Tuning a minibinder against a hexapeptide-repeat transferase

The target is a hexapeptide-repeat transferase protein from Desulfopila aestuarii, or possibly one domain of it: MADVEVRGAVIGLRSVIGAGTTINDSVLMGNDYYGTENNDGKRIPPGIGRNCHIEKAIIDKNVSIGDNCYVSPEGKTDGDFSLFCIRDGVIVIPKGTIIAAGTTL

The starting binder is a 90-residue miniprotein: QKKKNIMYRLFRAFVDANPKDDKLEKVKEFLKMAKAILKKYQKKYPDDKKLKDFDPDKVKVDDDKQIEKLLSVLDYAMKSKGGSAFFLNN

Predicted structure:
Amino acid sequence: MADVEVRGAVIGLRSVIGAGTTINDSVLMGNDYYGTENNDGKRIPPGIGRNCHIEKAIIDKNVSIGDNCYVSPEGKTDGDFSLFCIRDGVIVIPKGTIIAAGTTL
Amino acid sequence: QKKKNIMYRLFRAFVDANPKDDKLEKVKEFLKMAKAILKKYQKKYPDDKKLKDFDPDKVKVDDDKQIEKLLSVLDYAMKSKGGSAFFLNN
């Protein structure tokens, strides 16, 4: 039984995706490396958490998305936001962004 | 111009999202990933004529028509092969 549902999406090298997550019409750029240290010596593993919904999004390298996140441009207009932007109706999440568990973008 | 498949929209958004970014470097990053994914589809489905007839290694970072074609073939692969993408970490 597939624990992750992917439809019309590109999953880049070294991607990690938690069980129960759905990804539609999106691109995950993948990662060049596993686990890098940030400024305070903590490892920030790239990956998508469990039970997320992601659609119409391009997710750059080294992005961490916690469990139970909702990522969709639905109901929003193009623009700049604190941790992401929307361009031509798709979400862009920049390199190194950390999205806390339980976030609705 | 008139063909804006989702792969192309994601590509343009990625490249053009932040004007301070090095756009050429973002194009290179996206194309490196797109080529790698398409090659995985080609290896898994060697008899698919639309995949077989396209050479991703001929796509240059400054050739917009070749980039559009690459992304069109990739979009075809993703939609026609059961709606699932390859996991490159697999």
């Amino acid at each position: 039984m597939a624990d992750v549902e992917v439809r019309g999406a590109v999953i880049g090298l070294r991607s990690v995706i938690g069980a129960g997550t759905t990804i539609n019409d999106s691109v995950l750029m993948g990662n060049d490396y596993y686990g890098t240290e940030n400024n305070d010596g903590k490892r920030i593993p790239p990956g998508i958490g469990r039970n997320c919904h992601i659609e119409k999004a391009i997710i750059d390298k080294n992005v961490s998305i916690g469990d139970n996140c909702y990522v969709s441009p639905e109901g929003k207009t193009d623009g700049d936001f604190s941790l992401f932007c929307i361009r031509d109706g798709v979400i862009v999440i920049p390199k190194g962004t950390i999205i806390a568990a339980g976030t609705t973008l | 111009q008139k063909k804006k498949n989702i792969m192309y929209r994601l590509f343009r958004a990625f490249v053009d999202a932040n004007p301070k970014d090095d756009k050429l470097e973002k194009v290179k990053e996206f194309l490196k990933m797109a080529k790698a994914i398409l090659k995985k589809y080609q290896k898994k489905y060697p008899d698919d004529k639309k995949l077989k007839d396209f050479d991703p290694d001929k796509v240059k970072v400054d050739d917009d028509k070749q980039i559009e074609k690459l992304l069109s073939v990739l979009d075809y692969a993703m939609k026609s092969k059961g709606g699932s993408a390859f996991f490159l970490n697999n």

The site is a hydrophobic patch on the target's strands, including Val10, Val27, Ile58, Val90 and Val92, bordered by loops carrying Met29 and the charged Asp25, Lys56, Asp60, Arg87 and Asp88. The binder covers it with Leu10 and Phe14 from helix 1 and Phe30 and Met33 from helix 2, while its C-terminal loop runs along target residues 7 to 13. All structures and binding effects here are computed, not measured. Substitutions always refer to the binder.

1. With M7E/F14L/A17K/F86L, the modelled interface deteriorates sharply from the start. Originally, binder Met7 rests on target Val27, and binder Phe14 on target Met29, Ile58 and Asp60. The candidate cannot be placed reliably, so its contacts are unknown. Adding charges beside a hydrophobic patch while removing an aromatic ring is a plausible cause.

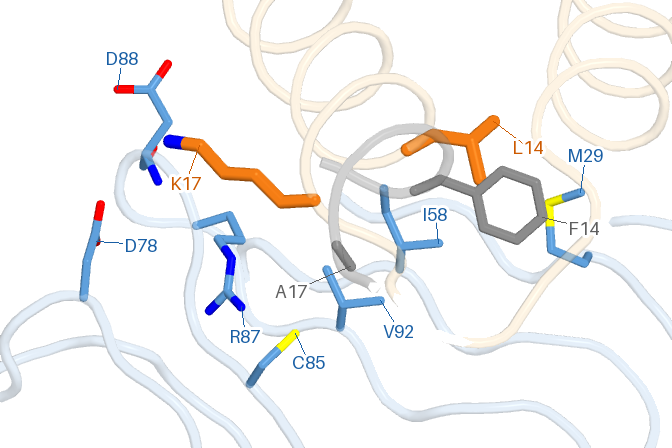
A17K and F14L near target Met29, Ile58, Arg87 and Val92, with old side chains in gray, new ones in orange and target residues in blue. These views use one predicted model apiece and draw its polar contacts as dashes; the description keeps to bonds found in a majority of the models.

2. R9G/A13G/M33Y/L88F ranks far lower than the starting design, and its binding geometry is uncertain. It removes the side chain through which binder Arg9 forms a salt bridge with target Asp88, and puts a bulky ring where binder Met33 fits against target Val10, Val27 and Met29. The glycines may also destabilize helix 1.

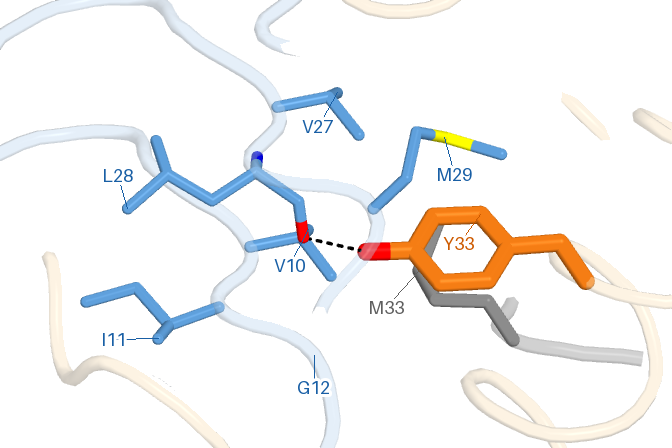
M33Y beside target Val10, Val27 and Met29.

3. K4R/R9Q/F86L/L88Q is predicted to be tolerated, with no real gain, so the start remains the current lead. Binder Gln9 loses the salt bridge to target Asp88 but keeps the hydrogen bond to its backbone and leans on target Val90, which may compensate. The other new side chains make no lasting contact, suggesting that binder Leu88's packing is dispensable here.

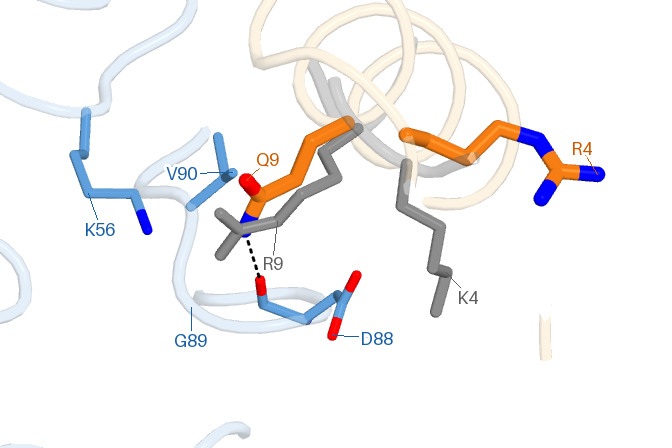
R9Q and K4R with target Lys56, Asp88 and Val90.

4. L10M/N89L leaves computed binding about the same and is not kept. Binder Met10 still meets target Ala57 and Val90, exchanging Ser26 and Ile58 for Val27 and Lys56, while binder Leu89 settles against target Arg14 and Tyr34. Flexible, hydrophobic methionine seems a reasonable stand-in for leucine.

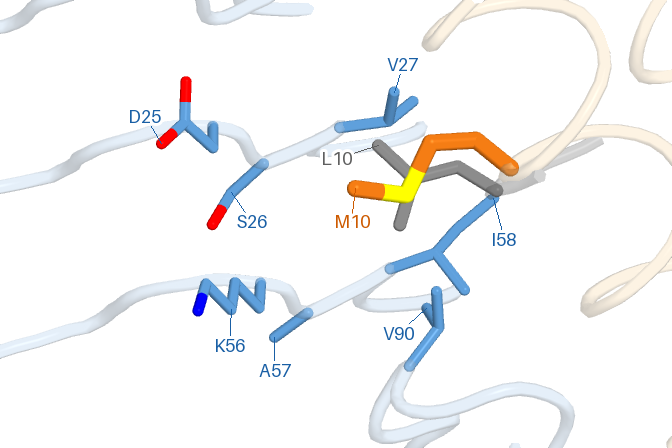
L10M among target Val27, Lys56, Ala57, Ile58 and Val90.

5. For A13R/N89Q, predicted affinity is much lower. Binder Arg13 gains a salt bridge to target Asp88, and binder Gln89 a hydrogen bond to the backbone of target Ser15. However, binder Ile6 and Met7 lose their packing, and binder Arg9 its hydrogen bond to target Asp88. A long side chain in place of alanine may push helix 1 out of position.

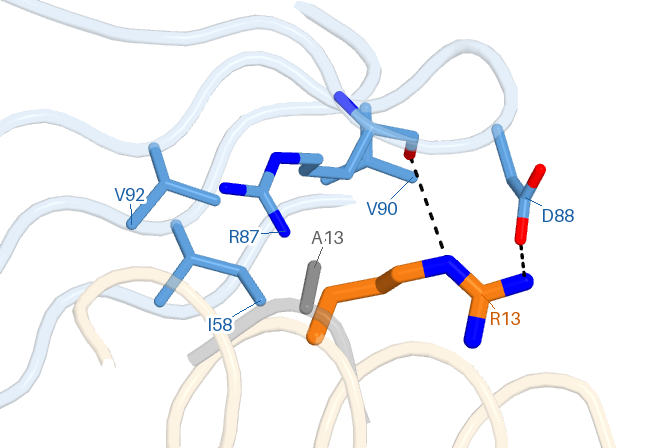
A13R next to target Arg87, Asp88, Val90 and Val92.

6. M7V/L10M/F14L/A17M ranks lower than the current lead. Binder Val7 no longer reaches target Val27, and binder Leu14 keeps target Ile58 but gives up Met29 and Asp60. New contacts, including binder Met17 against target Pro94, apparently do not make up for the shorter side chains at positions 7 and 14.

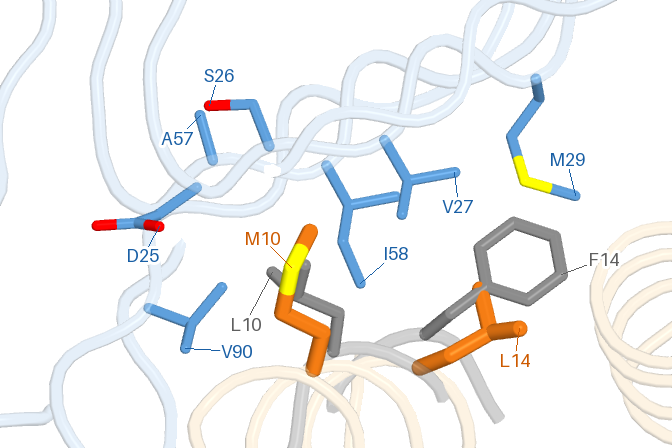
L10M and F14L facing target Val27, Met29, Ile58 and Val90.

7. With F14Y/F87N, the modelled interface improves, and this candidate becomes the current lead. Binder Tyr14 preserves the ring's contacts with target Met29, Ile58 and Asp60, and binder Asn87 stays against target Ile11. Elsewhere, binder Glu29 loses both an unfavorable approach to target Asp60 and a salt bridge to target Lys95. Reduced repulsion might help, but the contacts do not clearly explain the gain.

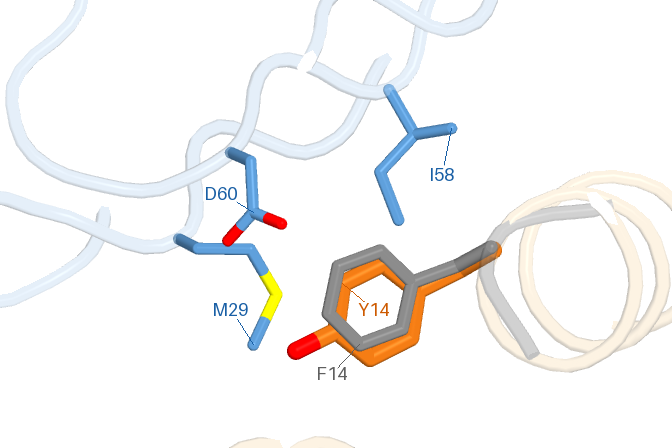
F14Y alongside target Met29, Ile58 and Asp60.

8. L10Q/Y14D is predicted to be severely damaging. No dependable bound arrangement emerges. In the current lead, binder Leu10 and Tyr14 together cover target Val27, Met29, Ile58 and Val90. Burying an amide and a carboxylate there would probably be costly, especially with target Asp60 nearby to repel the new acid.

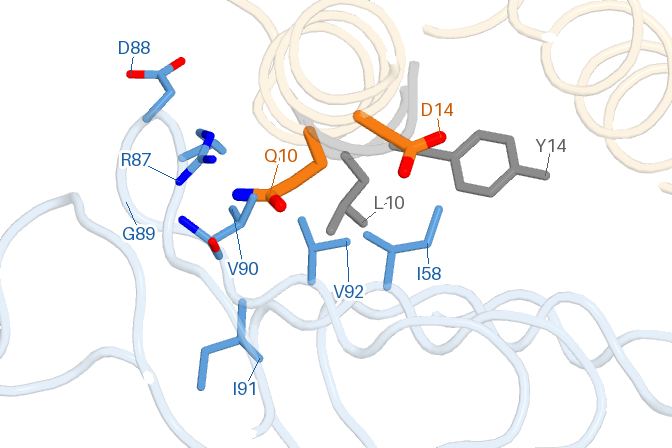
L10Q and Y14D, superimposed on the earlier design's pose, with target Ile58, Arg87, Val90 and Val92.

9. Computed binding goes up with I6M/D16A/A34T/D57N, and all these substitutions pass into the current lead. Binder Met6 keeps contact with target Asp25 and extends to Lys56, while binder Ala16 rests on target Arg87, where the aspartate had no stable partner. Binder positions 34 and 57 stay out of contact. Broader packing by helix 1 is a likely explanation, though no substitution is tested alone.

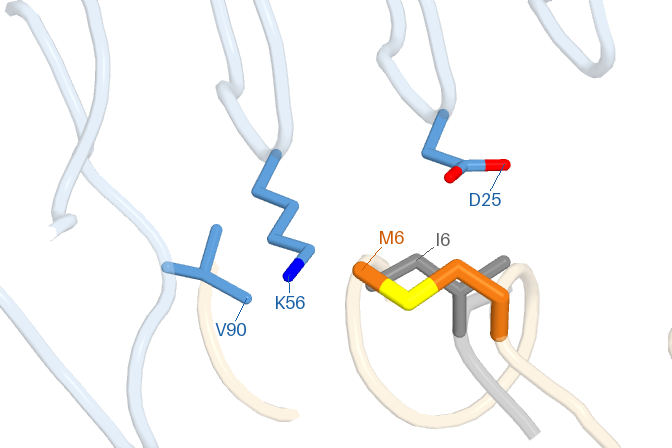
I6M with target Asp25, Lys56 and Val90.

10. K3R/L10F/F30G/A85L ranks far below the current lead. Binder Phe10 lacks leucine's contacts with target Lys56 and Val90, and binder Gly30 has nothing to replace the ring that lay on target Val27. Binder Leu85 shifts from target Ala9 to Val6 and Ile11, while position 3 remains unengaged. A poorer fit over the central patch probably contributes.

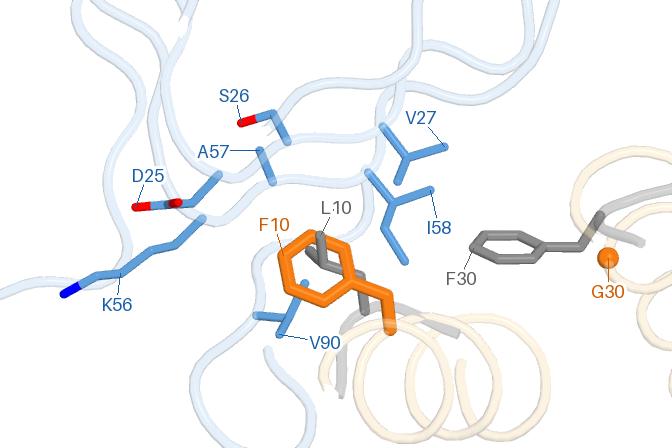
L10F and F30G near target Val27, Lys56, Ile58 and Val90.

11. L10E/A13W sends predicted affinity much lower. The candidate's placement is too uncertain to read contacts from, but the old ones suggest why. Glutamate brings a negative charge to a largely hydrophobic spot beside target Asp25, and tryptophan needs far more room than binder Ala13 occupies against target Arg87 and Val90.

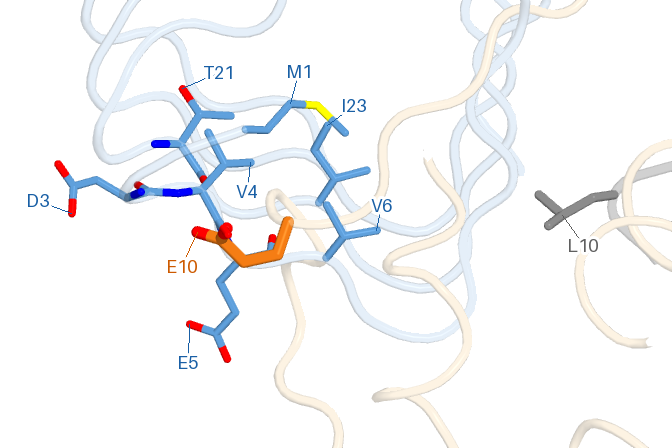
L10E, overlaid on the earlier design's pose, with target Val4, Val6, Thr21 and Ile23.

12. N18V/L88M ranks about level with the current lead, which stays in place. Like the leucine before it, binder Met88 touches target Leu13 and forms a main-chain hydrogen bond with target Ile11, a bond that needs no particular side chain. Binder Val18 loses only a glancing contact with target Pro94.

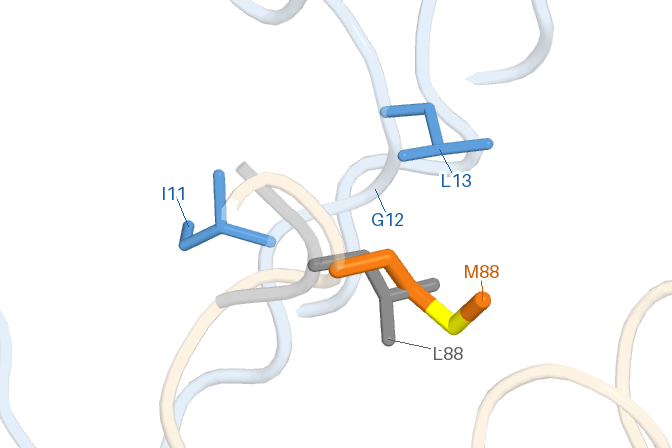
L88M beside target Ile11, Gly12 and Leu13.

13. The modelled interface deteriorates with A13S/L88I. Binder Ser13 retains alanine's packing and adds a hydrogen bond to the backbone of target Arg87. Binder Ile88, however, loses the main-chain bond to target Ile11, and neighboring binder residues Ala85 and Asn87 lose their packing. Isoleucine's branching near the backbone may disturb this loop, though a cost from serine cannot be excluded.

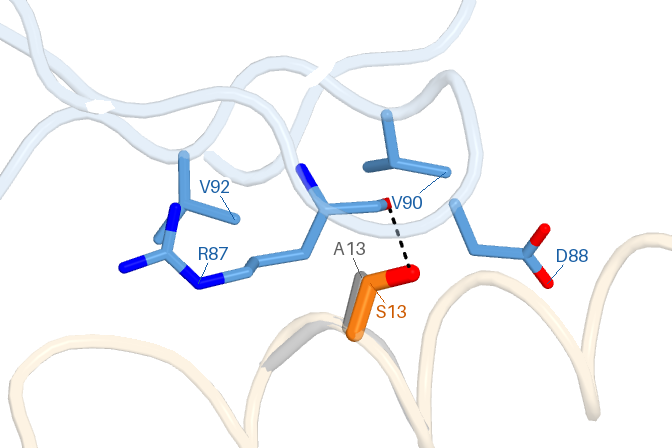
A13S with target Arg87, Asp88, Val90 and Val92.

14. Computed binding goes down for L10K/K26E/K79N/N87Q. Binder Lys10 keeps most of leucine's packing and forms a salt bridge with target Asp25, while binder Gln87 makes a main-chain bond to target Ile11. Yet binder Met6 lets go of target Asp25 and Lys56, and binder Phe30 moves from target Val27 to Met29. The salt bridge may not repay those changes and the partial burial of a charge.

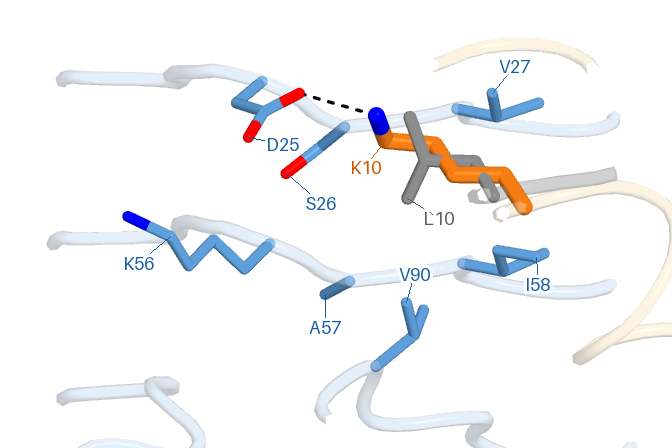
L10K among target Asp25, Val27, Lys56, Ile58 and Val90.

15. M33E/L74Q/S84Y/A85G is predicted to be highly damaging. Binder Glu33 trades methionine's contact with target Val10 for a salt bridge to Lys61. Binder Gln74 now lies against that valine, while binder Tyr84 and Gly85 have no persistent partners. Replacing hydrophobic cover with polar groups, along with a looser loop, could account for the drop.

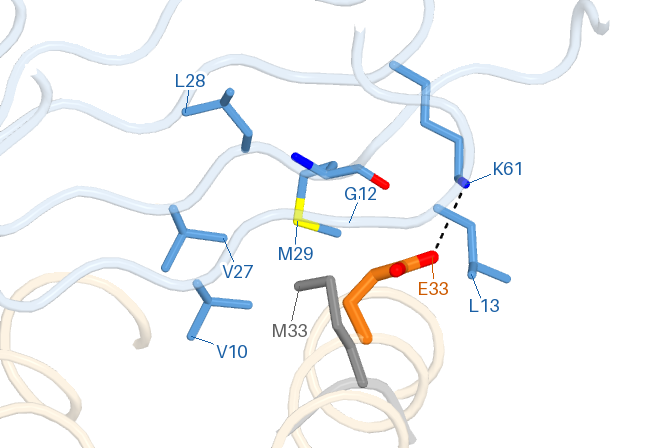
M33E near target Val10, Val27, Met29 and Lys61.

16. R9M/Y14A/E29D/A85P ranks much lower. Binder Met9 can form neither the salt bridge nor the hydrogen bond with target Asp88, binder Ala14 no longer reaches target Met29, and binder Pro85 leaves target Ala9. Binder Asp29 preserves a salt bridge to target Lys61, so the other substitutions are the likelier causes.

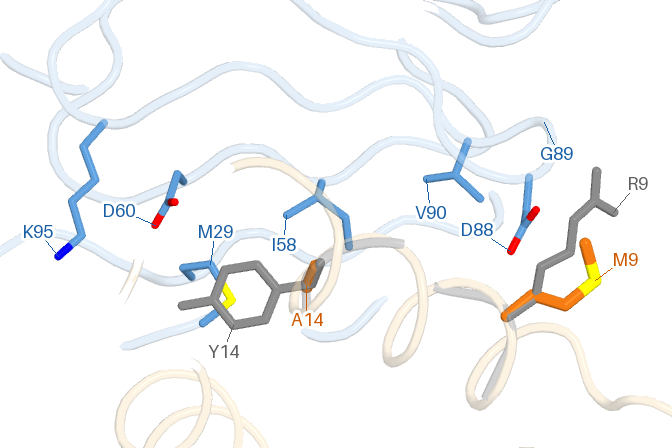
Y14A and R9M with target Met29, Ile58, Asp60 and Asp88.

The best design overall is candidate 9, which carries I6M/F14Y/D16A/A34T/D57N/F87N, ranks higher than the start and has a confidently predicted interface: QKKKNMMYRLFRAYVAANPKDDKLEKVKEFLKMTKAILKKYQKKYPDDKKLKDFDPNKVKVDDDKQIEKLLSVLDYAMKSKGGSAFNLNN

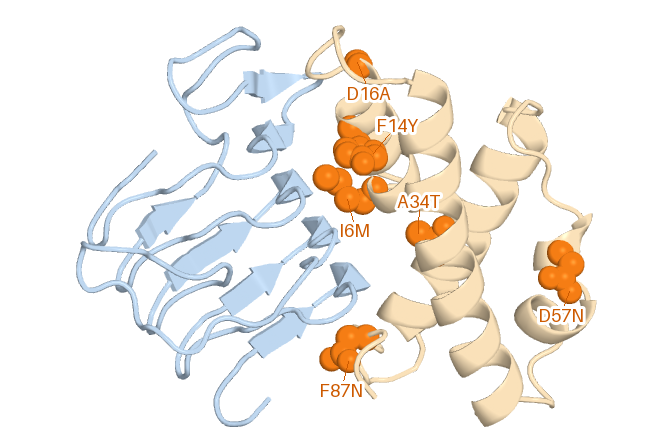
The whole final complex, with the target in pale blue, the binder in pale orange and side chains that differ from the start as orange spheres.

The predictions favor a binder that covers the target's hydrophobic strands with well-fitted side chains, although each positional preference is inferred from substitutions made in groups. On binder helix 1, that means leucine or methionine at position 10, over target Val27 and Val90, and an aromatic ring at 14, over target Met29 and Ile58. Alanine suits position 13, where every candidate with a replacement ranks lower. Methionine at 6 and alanine at 16 extend the packing. Binder Met7, Phe30 and Met33 complete the cover over target Val10 and Val27 and appear worth keeping.

At the rim, the predictions favor arginine or glutamine at binder position 9, either of which can donate a hydrogen bond to the backbone of target Asp88. The binder's C-terminal loop is more accommodating, accepting asparagine at 87 and methionine or glutamine at 88, though every candidate that replaces its Ala85 fares much worse.

The changes to avoid, by these predictions, are charges at binder positions 10, 14 and 33, smaller side chains at 7 and 14, bulk at 13 and glycine in the contacting helices. A new salt bridge is a poor reason to give up packing: those made from positions 10, 13 and 33 all come with lower predicted affinity.